The chemical problem here is how to grip a patch of strands and loops where acidic and basic side chains are mixed with small nonpolar ones and exposed backbone. A binder has to make up for the water it strips from those polar groups while fitting its own side chains around them. The target is a cyclic nucleotide-binding domain-containing protein from Bacteroidales, and the binder is a helical minibinder of 80 residues.

Target sequence: MAELNDFMTRIDMSLLNDYVAANGRSAVYAKGESIVQQGSLCRYVGVIKSGYFKYMALNSKGQEVVTGFSFEGEVVTDYVQGFLYGQPSLTSIVAGCDAEVQRVSVEDARRFIIERNPGFVAEVSSNLLQEAYCRYLNILVKTPAERFHELVSRYPGVIHNLPIQEIASYLGISRRQLHRIREAESAADTSECEDI

Starting binder sequence: QMALLRRVQQEADEAYDILDERWDSMSPAEQEAKRPDILKRKRNLRIAKKEVRDAVNAGKPEEAEKAAANFEKVKKKALQ

Modelled complex:
């Protein structure tokens, strides 16, 4: 089945993943603990062994806005600001549950990538740009129900695997609005009759 | 009070580094046995740090100093 970050499957992550496995150190994160806080320099590139992380920022009202997720088996880091430019993160990267990560320093990961796979940065950056652009446009031009339907299509387990508040934040809607959308979907499913 | 918050943030980061170093020094069997304890210590540090941040951001210097004193107690216990 497709997963939320399946756009990254076009990129061979094995070289970086193998490097982190061989050279990294285990770290555990408690739910709510940050790899990096918004406005700070991200120190690590990690591969998630268990749990998940959310990317989030504060809006002008001081509310948390979820901008993305990284799941088990995926790389977690501040790629855009920290890895590419050595600049403070625009987001916090926060454990959504108790988690374990194999991690290396950003400096070591960057040096390794430049030496062994210089095309990797261009590949990752172009895929992330395309995904971010599509997401940006969808927030502007699609309804909340359309965005929810597309999310469920890409990640069928999303409702079972993530807290509803985080899903609503990621979709750019209130929890109440998400509840209404889900009720409409549930009513349609019920009218289609149960299997056995 | 921003100087107080920066000091507490730095001390929390140092405490996290110490806990990470201890974790990394454990065998896999020790890590599994100690995982709940290490996670509890980290959670307590985050909560105590957040209390300082909230008091500083609310402009409440007496509460910020009290929260900072509590953070020091929590840090000491977490690093025992």
């Amino acid at each position: 089945m497709a997963e939320l970050n399946d756009f990254m499957t076009r990129i061979d992550m094995s070289l970086l993943n193998d490097y982190v496995a061989a050279n990294g150190r285990s770290a555990v994160y408690a739910k709510g603990e940050s790899i990096v806080q918004q406005g700070s320099l991200c120190r690590y590139v990690g591969v998630i062994k268990s749990g998940y992380f959310k990317y989030m920022a504060l809006n002008s009202k001081g509310q948390e806005v979820v901008t993305g997720f990284s799941f088990e088996g995926e790389v977690v880091t501040d790629y855009v600001q920290g890895f590419l430019y050595g600049q403070p993160s625009l987001t916090s990267i926060v454990a959504g549950c108790d988690a374990e990560v194999q991690r290396v320093s950003v400096e070591d990961a960057r040096r390794f990538i430049i030496e062994r796979n210089p095309g990797f940065v261009a590949e990752v950056s172009s895929n992330l740009l395309q995904e971010a652009y599509c997401r940006y446009l969808n927030i502007l031009v699609k309804t909340p129900a359309e965005r929810f339907h597309e999310l469920v299509s890409r990640y069928p387990g999303v409702i079972h695997n993530l807290p509803i508040q985080e899903i609503a934040s990621y979709l750019g809607i209130s929890r109440r609005q998400l509840h209404r959308i889900r009720e409409a979907e549930s009513a349609a499913d019920t009218s289609e009759c149960e299997d056995i | 009070q921003m100087a107080l918050l920066r000091r507490v943030q730095q001390e929390a980061d140092e405490a996290y580094d110490i806990l990470d170093e201890r974790w990394d020094s454990m065998s896999p069997a020790e890590q599994e046995a100690k995982r709940p304890d290490i996670l509890k210590r980290k959670r307590n540090l985050r909560i105590a740090k957040k209390e300082v941040r909230d008091a500083v951001n609310a402009g409440k210097p007496e509460e910020a100093e009290k929260a900072a004193a509590n953070f020091e107690k929590v840090k000491k216990k977490a690093l025992q």

Every structure and every effect on binding described here comes from computed models of the complex, with nothing measured.

The first design carries L39R, and its predicted affinity for the target is much worse. Leu39, on the binder's second helix, lies against Val28, Tyr29, Ala30 and Asp98 of the target. Arginine keeps Val28 and Asp98 and adds a hydrogen bond to the backbone of target Ala99, but gives up Tyr29 and Ala30. The new bond apparently cannot pay for putting a charge where a nonpolar side chain fitted.

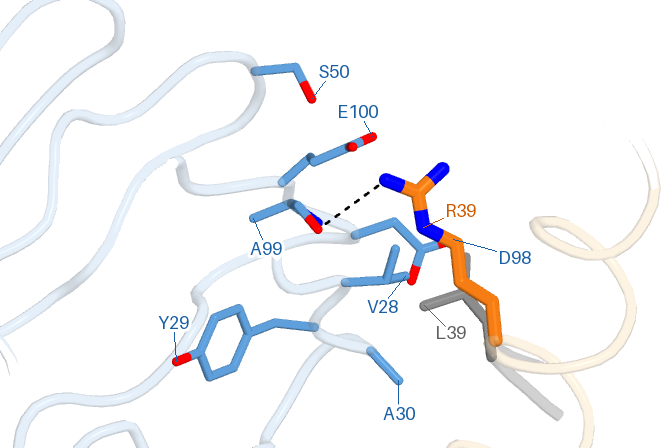
L39R, with the old side chain in gray, the new one in orange and target residues in blue, including Val28, Tyr29, Ala30, Asp98 and Ala99. In every panel, a dashed line is a polar contact in that particular model; the discussion ignores those that don't recur across predictions.

The model says that L39V, again made in the starting design, weakens the interface. Valine still touches target Ala30 and Asp98 but loses Val28 and Tyr29. Being nonpolar seems insufficient without leucine's reach, and Leu39 stays.

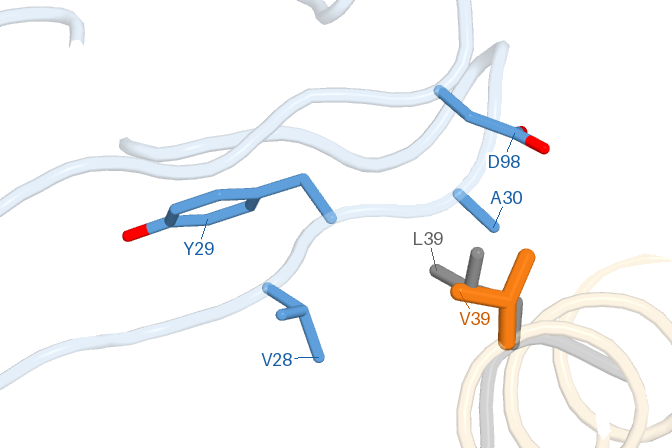
L39V beside target Val28, Tyr29, Ala30 and Asp98.

For the binder carrying R35V, the computed association is strongly disfavored relative to the starting design. Arg35, on the second helix, forms a salt bridge with target Glu100, and with valine the binder can no longer be placed reliably. A short, neutral side chain cannot make that ion pair, which is the likely cause.

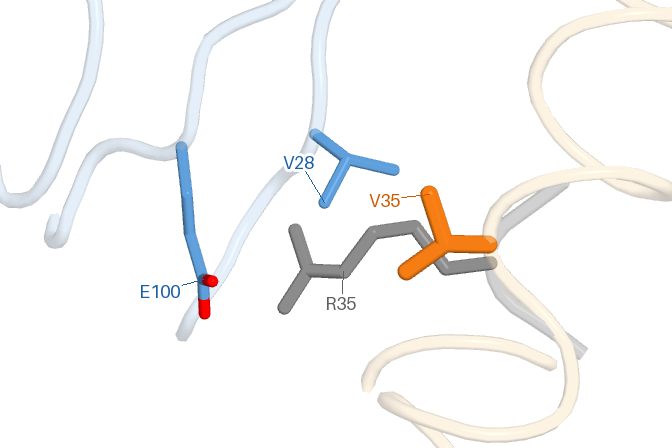
R35V laid onto the earlier design's pose, with target Val28 and Glu100.

Next comes K42F, and predicted binding is greatly diminished. Lys42 of the second helix hydrogen-bonds to the backbone of target Val28 while lying against Glu33 and pairing with its charge. The phenylalanine variant finds no dependable binding arrangement, presumably because the ring offers neither a hydrogen-bond donor nor a positive charge.

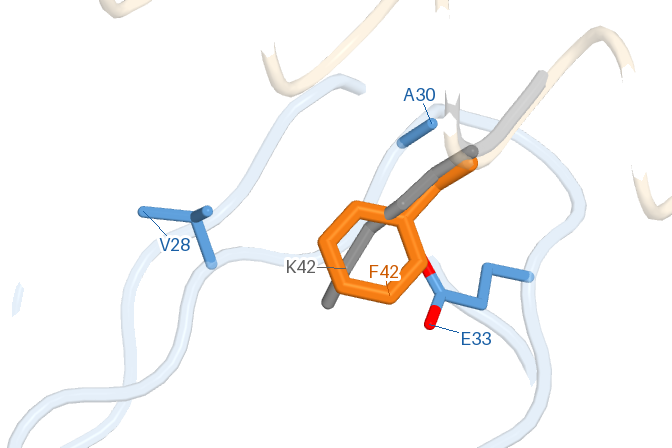
K42F superimposed on the earlier design's pose, with target Val28, Ala30 and Glu33.

Under K49R, predicted affinity holds steady. Lysine and arginine at this second-helix position both merely graze target Gln37, so exchanging one base for another has little to act on. The starting design remains the best design so far.

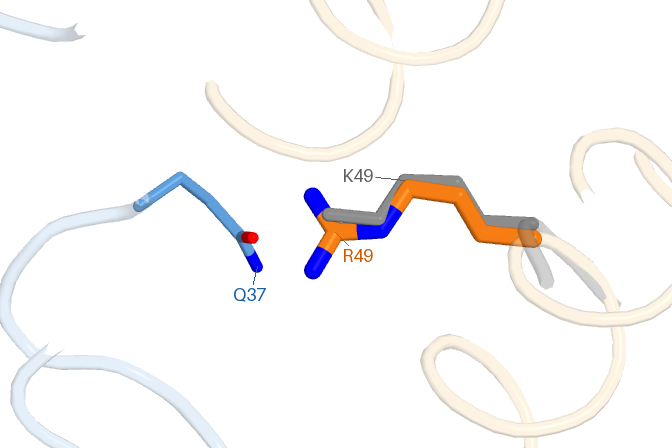
K49R near target Gln37.

With I38V, modelled affinity is maintained. Binder residue 38, on the second helix, only brushes target Val28 with either side chain. Trimming a carbon here seems to matter little, unlike at neighboring Leu39, and the mutation is not kept.

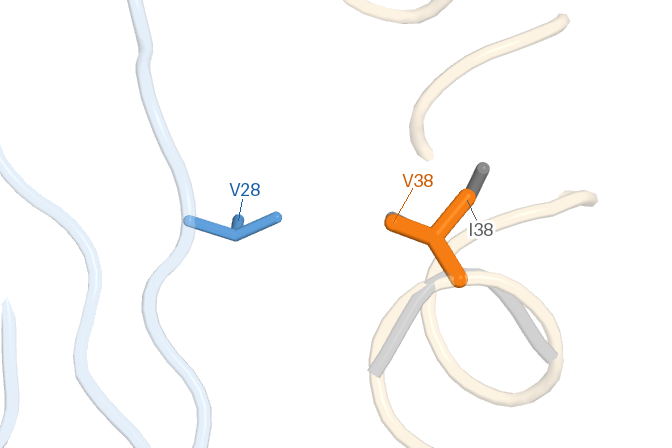
I38V near target Val28.

The model says that K42R strengthens the interface. Arginine preserves the hydrogen bond to the target's Val28 backbone and the salt bridge with Glu33, and now also rests against Val28. Nearby, binder Arg46 gains contact with target Glu33. The longer side chain and broad guanidinium group probably span the backbone and the carboxylate more comfortably, keeping the polar chemistry that phenylalanine lacks. This becomes the best design so far.

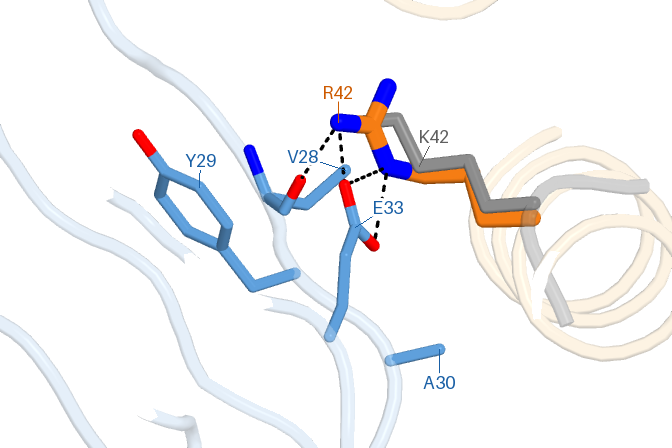
K42R with target Val28, Tyr29, Ala30 and Glu33.

For the binder that adds N57Y, the predicted association is on par with the K42R design. Neither asparagine nor tyrosine at this point on the second helix makes a lasting contact with the target, so the ring has no evident partner. Asn57 stays.

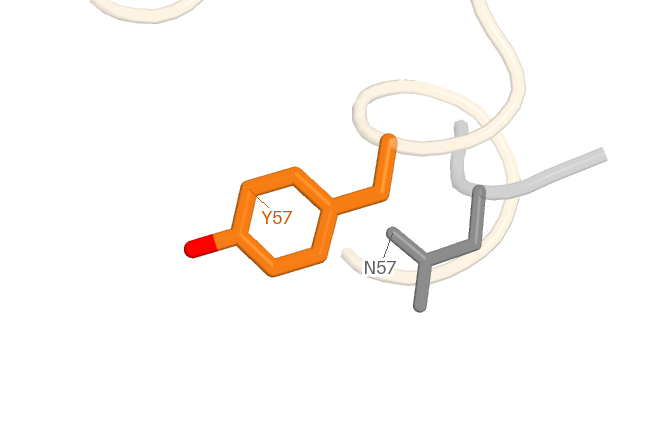
N57Y, with no target residue close enough to be drawn.

The next design tests Y16K, and computed binding is essentially unaffected. Tyr16, on the binder's first helix, leans on target Glu33, whereas lysine hardly reaches it. Either that packing is worth little or a positive charge near the glutamate makes up for it. The tyrosine is retained.

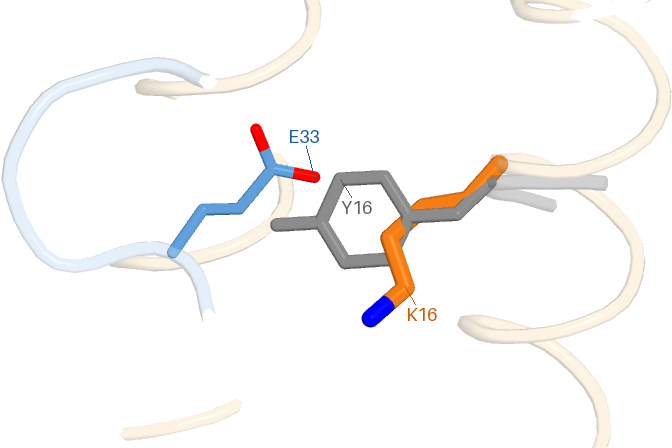
Y16K beside target Glu33.

Under Y16E, expected affinity goes down sharply, and the model cannot settle on a bound position. Since lysine is tolerated, loss of the ring alone is an unlikely explanation. More plausibly, the new carboxylate repels target Glu33, the same residue that binder Arg42 pairs with.

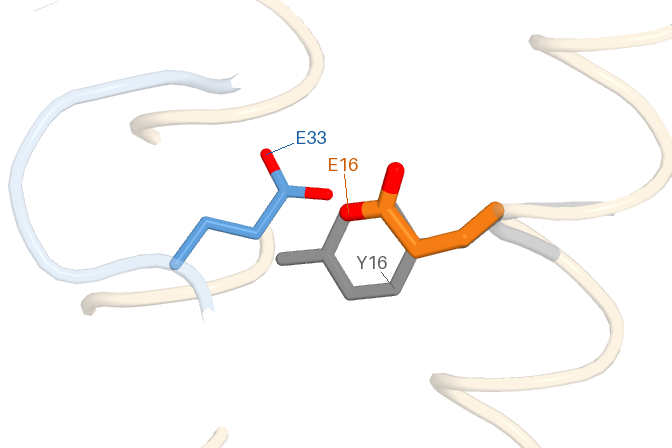
Y16E laid onto the earlier design's pose, with target Glu33.

With R46A, predicted affinity is greatly improved. Arg46, on the second helix, hydrogen-bonds to the backbone of target Lys31 and lies across Gly32 and Glu33, while alanine touches only Glu33. Other contacts shift too. Binder Arg53 gains a salt bridge with target Glu64, and binder Trp23 loses its packing against target Ser26. Binder Arg43 gives up its salt bridge with target Asp98 and settles against target Lys31, despite their like charges.

These mixed changes do not by themselves explain so large a gain. One possibility is that removing a bulky side chain lets the helix sit better against the target's loop. The K42R/R46A binder is now the best design so far.

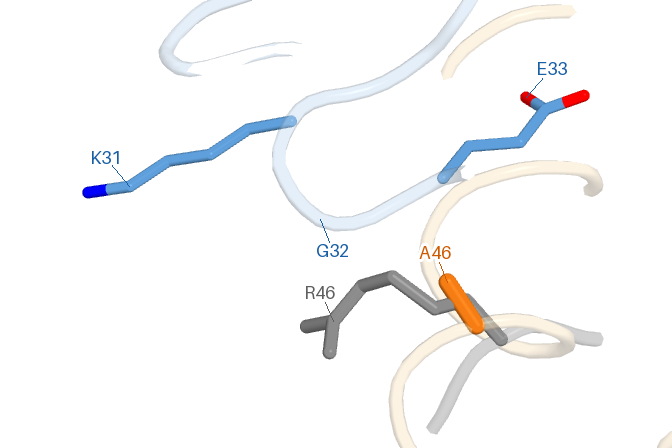
R46A with target Lys31, Gly32 and Glu33.

The model says that D20Y severely weakens the interface. Asp20, on the first helix, forms a salt bridge with target Arg103, and the tyrosine variant yields no trustworthy complex. The charge is gone, and the large ring may also be hard to accommodate.

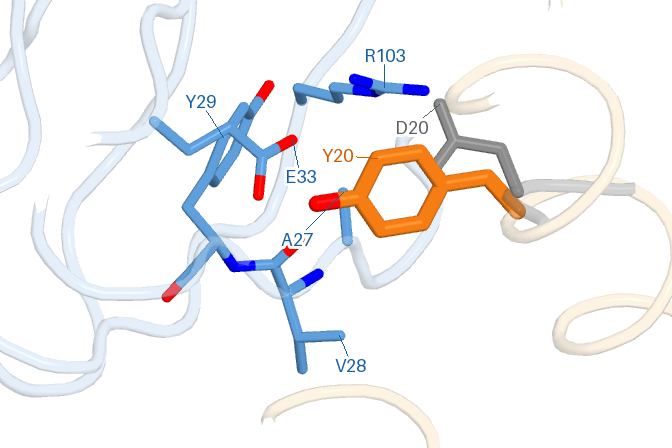
D20Y superimposed on the earlier design's pose, with target Ala27, Val28, Tyr29, Glu33 and Arg103.

For the binder carrying I38V, this time on top of K42R/R46A, the computed association matches that of the best design so far. Both side chains again just skim target Val28. The position seems as peripheral as before, and Ile38 stays.

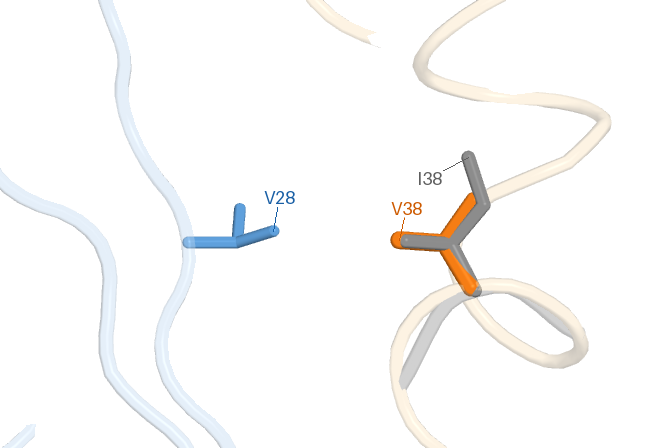
I38V and target Val28.

The next mutation is D20A, and predicted binding is diminished. Alanine has only a glancing contact with target Arg103, and a new contact between binder Arg43 and target Ala30 evidently does not replace the salt bridge. Alanine costs less than tyrosine, which suggests that losing the charge hurts in itself and that bulk adds a further penalty. Asp20 is kept.

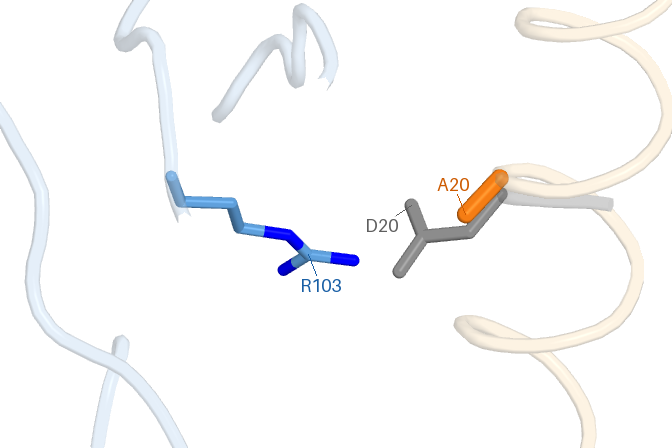
D20A beside target Arg103.

Under R53Q, modelled affinity stays level. Glutamine at this second-helix position loses the salt bridge with target Glu64 and only brushes that residue and Gln37. However, binder Lys50 now pairs with Glu64, and binder Gln9 comes against Gln37. That compensation may be why this salt bridge is dispensable, and the mutation is not carried forward.

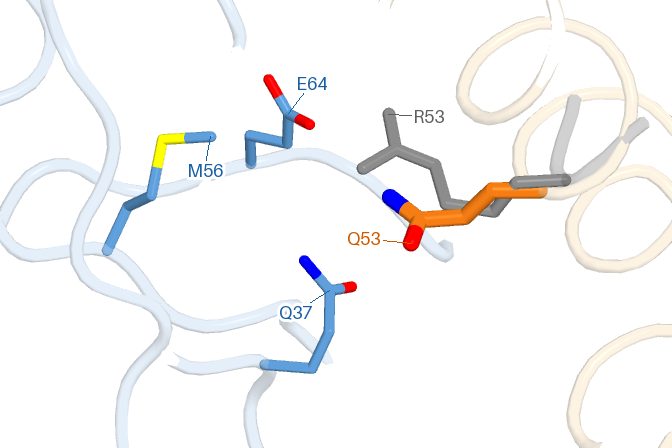
R53Q with target Gln37, Met56 and Glu64.

With D24N, predicted affinity is maintained. Asp24, on the first helix, pairs with target Arg25 in the starting design, but in the best design so far it only grazes Arg25 and Ser26. Asparagine rests against Arg25 and hydrogen-bonds to the Ser26 backbone. Those contacts may simply offset the lost charge, and Asp24 stays.

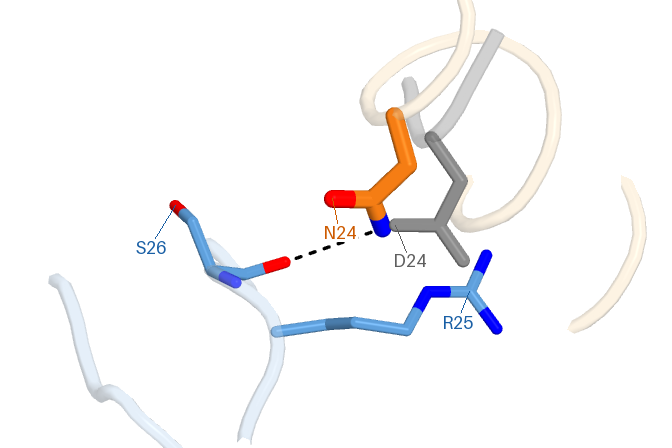
D24N with target Arg25 and Ser26.

The model says that W23L weakens the interface greatly. Trp23, on the first helix, hydrogen-bonds to both the backbone and the side chain of target Ser26 and lies against Val28. With leucine, no convincing bound arrangement emerges. Leucine is nonpolar but has neither the indole's broad face nor its NH donor, and either loss could be responsible.

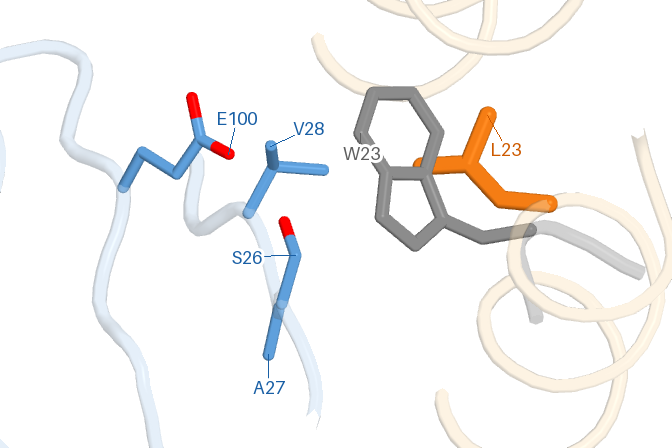
W23L laid onto the earlier design's pose, with target Ser26, Ala27, Val28 and Glu100.

The best design overall is K42R/R46A, which has a confidently modelled interface and is predicted to bind far better than the starting design.

Its sequence: QMALLRRVQQEADEAYDILDERWDSMSPAEQEAKRPDILKRRRNLAIAKKEVRDAVNAGKPEEAEKAAANFEKVKKKALQ

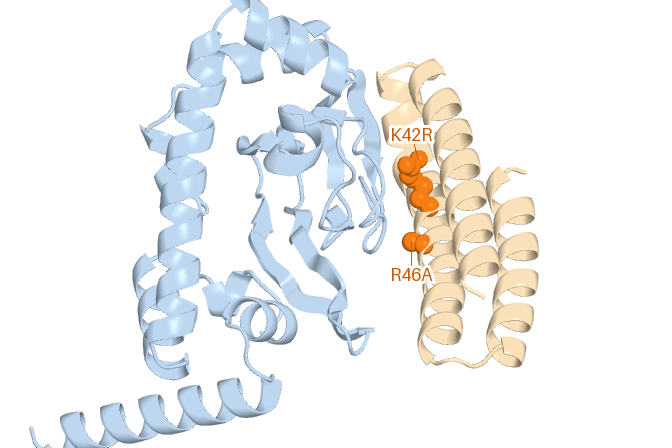
The whole final complex, with the target in pale blue, the binder in pale orange and the side chains changed by K42R/R46A as orange spheres.

The predictions favor a binder that covers target Val28 and surrounds it with matched polar partners. On the binder, that means tryptophan at 23 to combine packing with hydrogen bonding to target Ser26, and leucine at 39 in preference to a shorter or charged residue. Position 42 does best with arginine, which links the target's Val28 backbone to Glu33. An acid at 20 should face target Arg103, and a long basic side chain at 35 should face target Glu100. Binder Asp17 also pairs with target Arg43, though no mutation tests it. At 46, opposite the target loop from Lys31 to Glu33, a small alanine is strongly favored over arginine even though it touches less.

Binder positions 24, 38, 49, 53 and 57 tolerate the substitutions tried without predicted gain, and position 16 accepts tyrosine or lysine. The models argue against an acid at 16 near target Glu33, against neutral replacements for the charges at 20, 35 and 42, and against shrinking Trp23 or Leu39.